# Reshaping a minibinder for a Bacteroidota four-helix bundle protein

Our target was a four-helix bundle protein from Bacteroidota.

Target sequence: MATIQSFEDLKVWQKSRILCNEIFDLITTGKFSKDFALVDQINKSSGSVMDNIAEGFGRMGNKEFINFLTYTYGSALECKSQLYRALDRKYMSKEKSEELFDLIEEIKKMTNALISYLGHSDLKGQKFKVRDNKKG

Starting minibinder: MKELLKAFLKELEKELDKADDEDEEDKVLDKALSNAVKLIEKEAKKEGISPETTFLFALTVINAGFDALERFRRRRR

Nothing here was measured in an experiment; all structures and binding effects are computed predictions.

## L5E and E52K

We began with L5E in the binder's first helix and E52K in its third, and predicted affinity was essentially unchanged. E5 touched the target's M1, as leucine had. Position 52 traded the target's F128 for M60, while the binder's T54 lost the target's L123. Both positions apparently tolerated a new charge, although opposing effects could have cancelled. The starting design remained the parent.

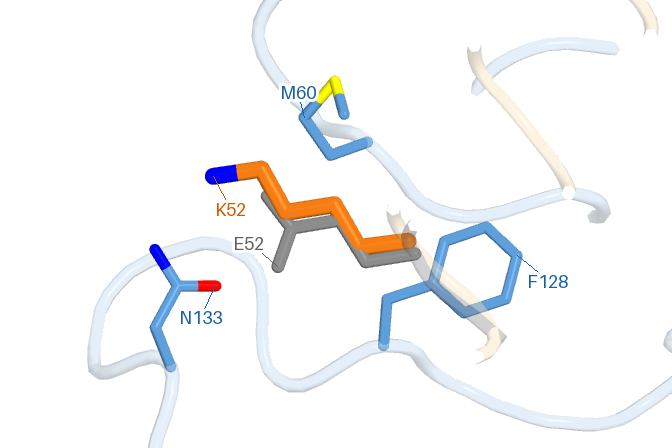
E52K near the target's M60, F128 and N133, with the old side chain gray, the new one orange and target residues blue. Each close-up shows one of several predicted models, with close polar atoms joined by dashes; only those that persist from model to model count as bonds in the text.

## E41L

In the second helix, E41L left the modelled interaction about as strong as before. Glutamate had hydrogen-bonded to the backbone of the target's D122, but also sat near its negative charge. Leucine gave up both bond and repulsion, resting against the target's S121 and L123. With other contacts coming and going around the target's Y117, this looked like an even trade, and it was not kept.

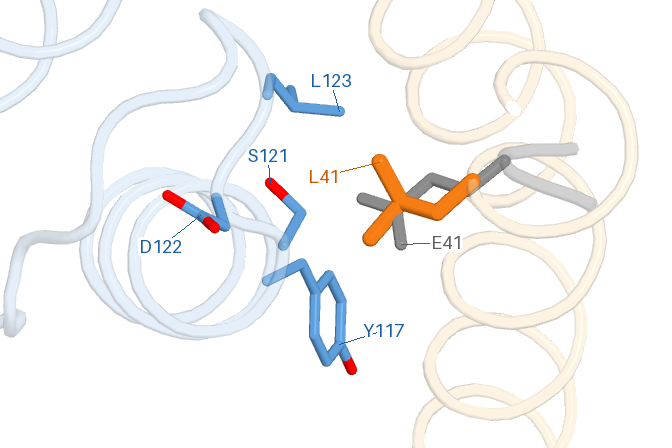
E41L beside the target's Y117, S121, D122 and L123.

## F66M

F66M, in the third helix, was predicted to impair binding severely. The phenylalanine had lain across the target's K109, M110 and A113, whereas methionine reached only M110. The binder's neighboring D67 also lost its packing against the target's K11. This patch probably needed a broad, flat ring, which a slender chain could not replace. F66 stayed.

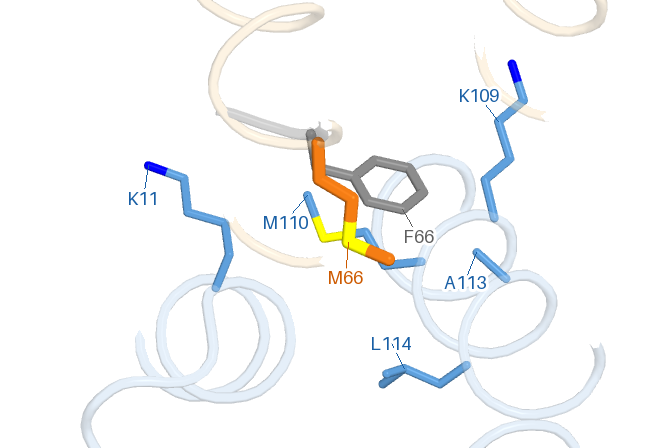
F66M among the target's K11, K109, M110, A113 and L114.

## F55M

Now take the same substitution earlier in that helix. F55M was predicted to boost binding, and this mutant became the parent. Phenylalanine had touched the target's M60, F65, L118 and F128; methionine kept just M60 and L118. Contacts alone therefore did not explain the gain. Perhaps a flexible hydrophobic chain settled into this site more comfortably than a rigid ring.

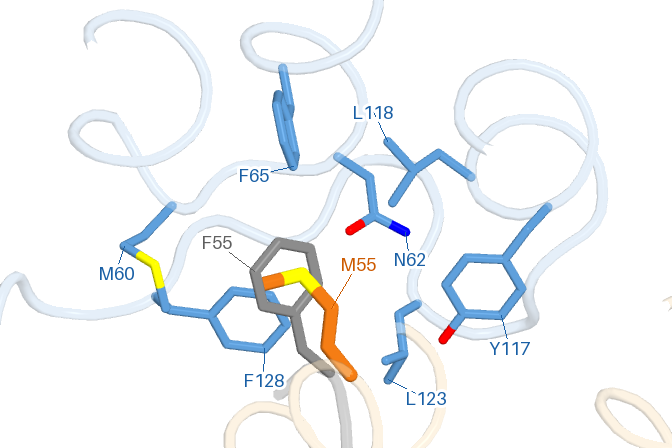
F55M with the target's M60, N62, F65, Y117, L118, L123 and F128.

## E70Y

With E70Y, farther along the third helix, predicted affinity was lower. Glutamate had formed salt bridges with the target's K11 and K15, despite lying near the target's acidic E106. Tyrosine leaned against E106 and removed that repulsion, but sacrificed the bridges. The attraction to the lysines was apparently worth more, so E70 was retained.

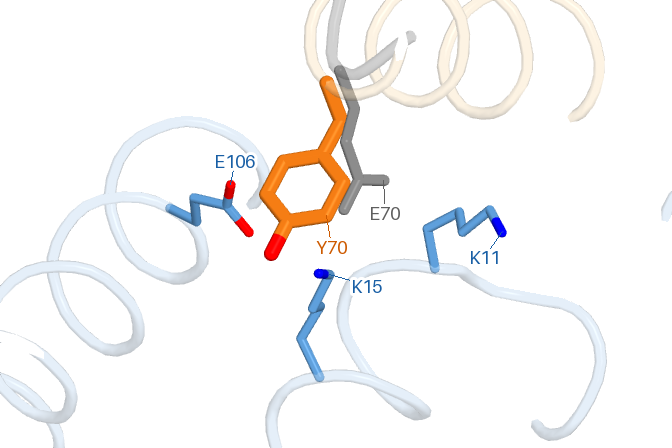
E70Y facing the target's K11, K15 and E106.

## D26E

Back in the second helix, D26E made little difference to predicted binding. Both aspartate and glutamate lay against the target's K109 and formed a salt bridge with it. Lysine is long and flexible, and could presumably meet either acid. The parent stayed as it was.

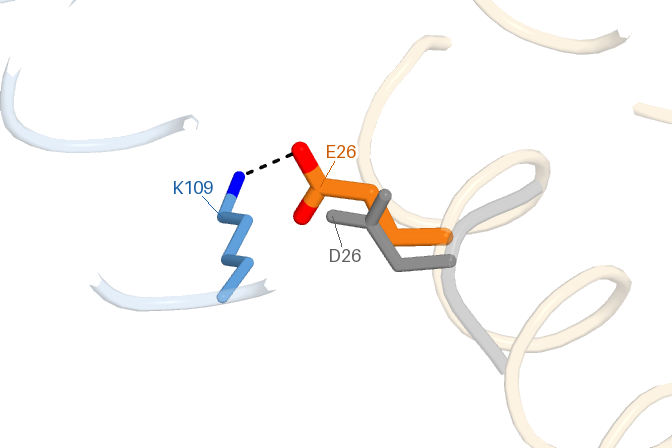
D26E next to the target's K109.

## A58P

The modelled interaction got much weaker with A58P, in the third helix. Alanine had nestled against the target's Y117, while proline made no lasting contact. The binder's M55, T60 and A64 also lost contacts, although its L59 gained the target's L118. Proline cannot donate the backbone hydrogen bond a helix relies on, so these scattered changes suggested a distorted binding helix. The mutant was dropped.

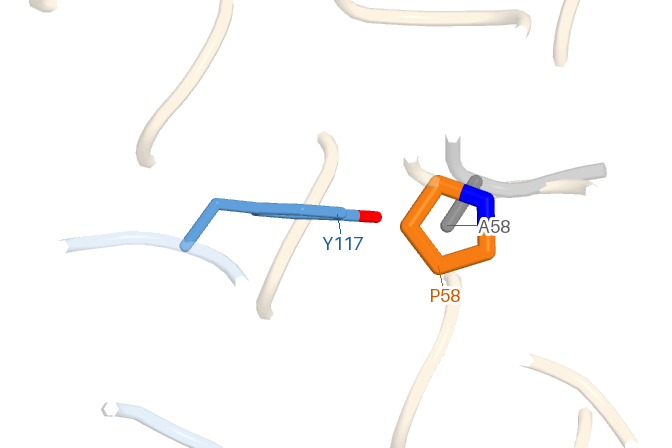
A58P alongside the target's Y117.

## E41P and T60I

Together, E41P in the second helix and T60I in the third were predicted to diminish binding sharply. Position 41 lost its hydrogen bond to the target's S121 and touched Y117 instead. Threonine 60 had contacted the target's T3 and hydrogen-bonded to the backbone of I4; isoleucine, having no hydroxyl, merely rested against I4. A disturbed helix, the lost bonds or both could have been responsible. Neither substitution went forward.

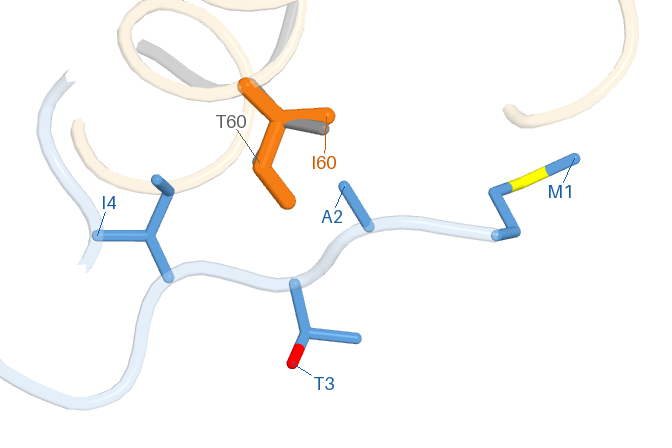
T60I near the target's M1, A2, T3 and I4.

## K6E and S34A

Predicted affinity was higher with K6E in the first helix and S34A in the second, and this mutant became the new parent. Yet neither position consistently touched the target, before or after, and the binder's E41 actually lost its hydrogen bond to the target's S121. The effect may have been indirect: alanine favors helices more than serine does, and a more negative binder might suit the target's lysines. We could not assign the gain to either substitution alone.

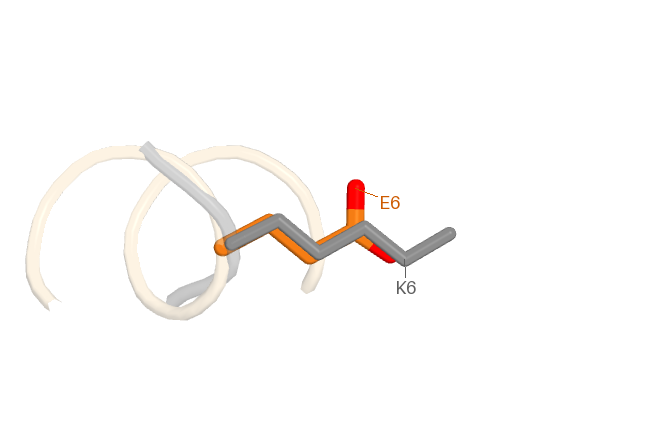
K6E, with no target residue close enough to be drawn.

## K2E and K45E

K2E and K45E, in the first and second helices, had no appreciable effect on predicted binding. Neither the lysines nor the glutamates held any steady contact with the target. So adding negative charge was evidently no general recipe, and the parent was unchanged.

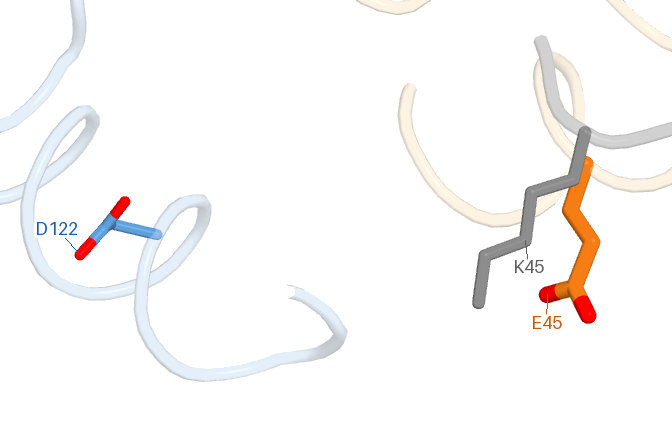
K45E in the vicinity of the target's D122.

## L59V and A64T

Pairing L59V with A64T, both in the third helix, was predicted to impair binding. Leucine had sat among the target's I4, L10, F57 and F65. Valine kept I4 and F65, but exchanged the others for L114 and L118. Meanwhile, threonine only grazed the target's M1, which alanine had lain against. Shorter reach at 59 may have mattered, as may the poorer helix preference of both beta-branched replacements. The pair was set aside.

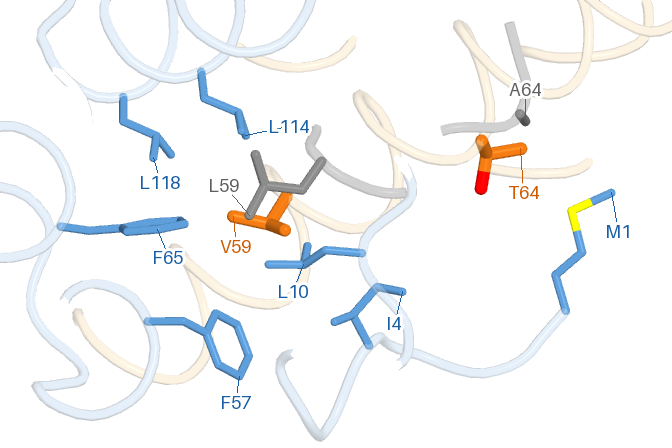
L59V and A64T with the target's M1, I4, L10, F57, F65, L114 and L118.

## M55I and F57P

For M55I with F57P, again in the binder's third helix, predicted affinity was far lower. Isoleucine kept methionine's contact with the target's L118 and added N62 and F65. The binder's position 57 had no stable target contact in either form, but its T60 lost the target's T3. A proline inside the binding helix was the natural suspect, though isoleucine could have contributed. Both were discarded.

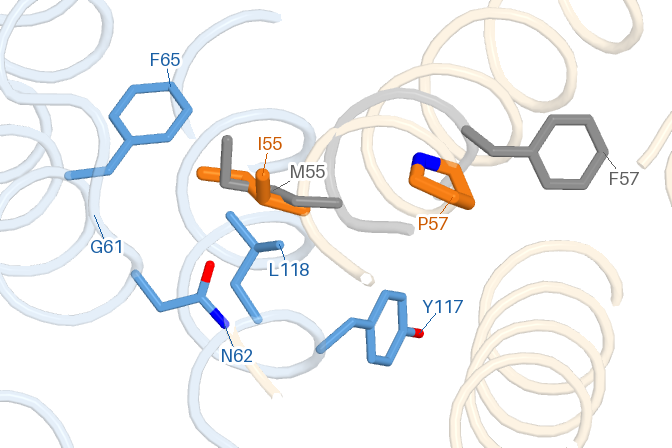
M55I and F57P near the target's G61, N62, F65, Y117 and L118.

## M55L and F66A

The combination of M55L and F66A, on that same helix, greatly weakened the modelled interaction. Position 55 moved from the target's L118 to F128. At 66, the ring had spanned the target's K11, K109, M110 and A113, and alanine retained only M110. This echoed F66M and again suggested that the ring mattered, although leucine's share was unknown. We kept the parent.

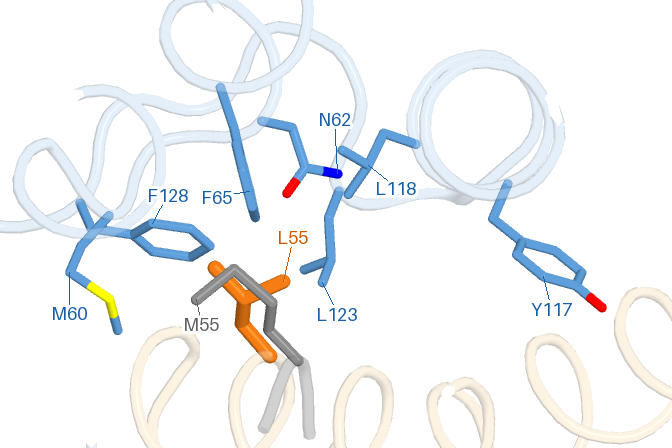
M55L among the target's M60, N62, F65, Y117, L118, L123 and F128.

## M55W

On its own, M55W was predicted to diminish binding. Where methionine had touched the target's L118, tryptophan also reached F57, M60, F65, L123 and F128, and hydrogen-bonded to N62. The binder's E41 even gained hydrogen bonds to the target's Y117 and S121. Notice that more contact did not mean a better prediction. As with the original phenylalanine, a bulky ring may have fitted awkwardly here, and methionine stayed.

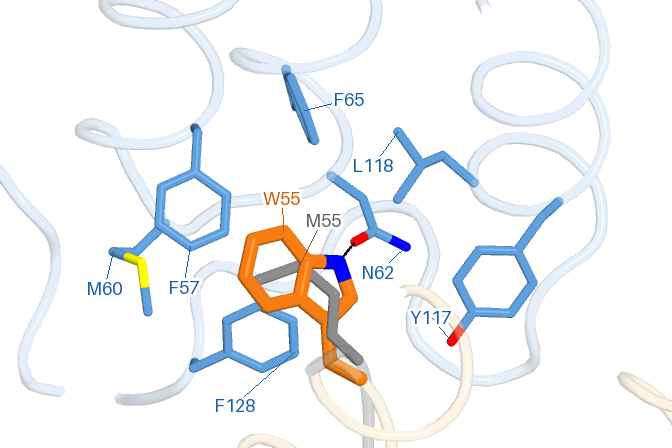
M55W with the target's F57, M60, N62, F65, Y117, L118 and F128.

## K45Q

Predicted affinity hardly moved with K45Q, in the second helix. Neither lysine nor glutamine engaged the target steadily. Taken with the earlier glutamate, this suggested that charge at position 45 mattered little. The substitution was not adopted.

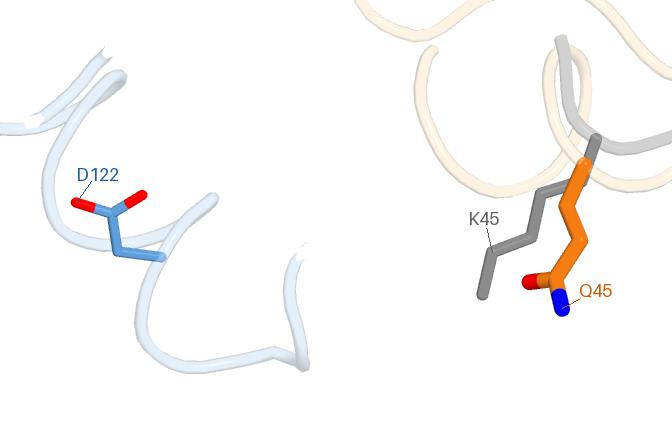
K45Q in the vicinity of the target's D122.

## M55A and D67N

The modelled interaction got weaker with M55A and D67N, both in the third helix. Alanine lost the target's L118 and touched F128 instead. Asparagine stayed against the target's K11, but offered a neutral hydrogen bond in place of aspartate's salt bridge. The binder's L59 also slipped off the target's L10. Lost hydrophobic bulk and lost charge were both plausible causes, and neither substitution was kept.

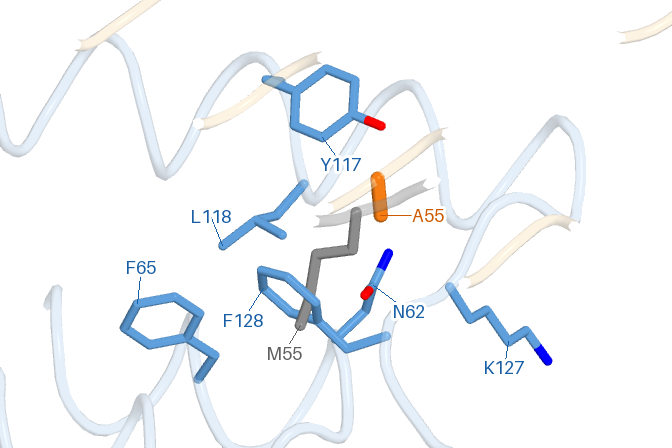
M55A near the target's N62, F65, Y117, L118, K127 and F128.

## L33M and A64Y

L33M in the second helix and A64Y in the third left predicted binding about level. Position 33 only brushed the target's A113 either way. Tyrosine preserved alanine's contact with the target's M1 and added a hydrogen bond to the backbone of A2. The binder's E6, L56 and F57 also picked up contacts near the target's N terminus, but chain ends are often mobile, which might explain why these bought so little. The parent stood.

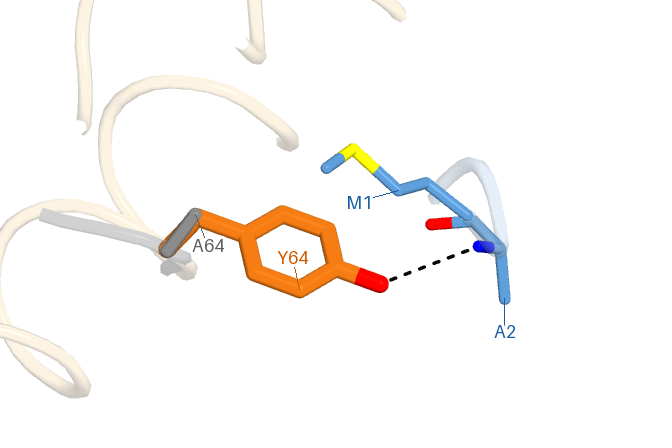
A64Y beside the target's M1 and A2.

## The resulting design and the target's preferences

The best design carried K6E, S34A and F55M. It had higher predicted affinity than the start, and its interface was modelled with confidence.

Final sequence: MKELLEAFLKELEKELDKADDEDEEDKVLDKALANAVKLIEKEAKKEGISPETTMLFALTVINAGFDALERFRRRRR

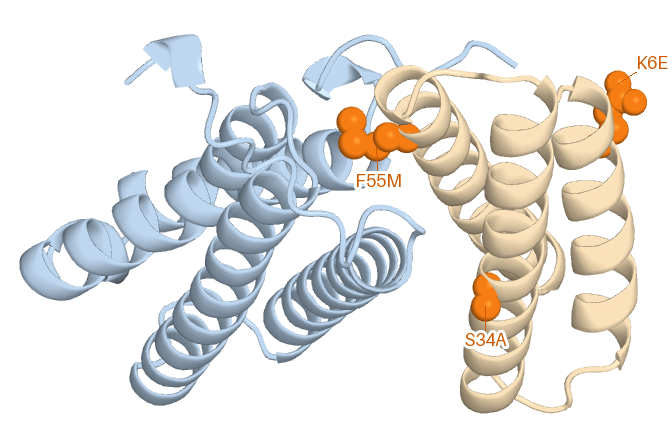
The final complex, with the target pale blue, the binder pale orange and side chains that differ from the start as orange spheres.

So what did this target want? The predictions favored an unbroken third helix carrying most of the interface, with an aromatic ring at binder position 66 across the target's K109, M110 and A113. At 55 they favored flexible methionine, against the target's L118, over phenylalanine or tryptophan. Between these, the binder's A58, L59 and I62 covered a hydrophobic surface that included the target's I4, L10, F57, F65, L114 and Y117.

Polar groups completed the fit. The binder's T60 hydrogen-bonded to the backbone of the target's I4, and its N63 to that of D9 and K11, though T60 was never changed alone and I62 and N63 never at all. The predictions favored an acid at 70, facing the target's K11 and K15, and less conclusively at 67, facing K11. At 26, either acid served for the target's K109. Away from the interface, E6 and A34 were favored as a pair.

The predictions argued against losing the ring at 66, giving up the salt bridges to K11 and K15, and putting proline in the helices, since every proline mutant fared far worse. And extra contacts, by themselves, were no assurance of higher predicted affinity.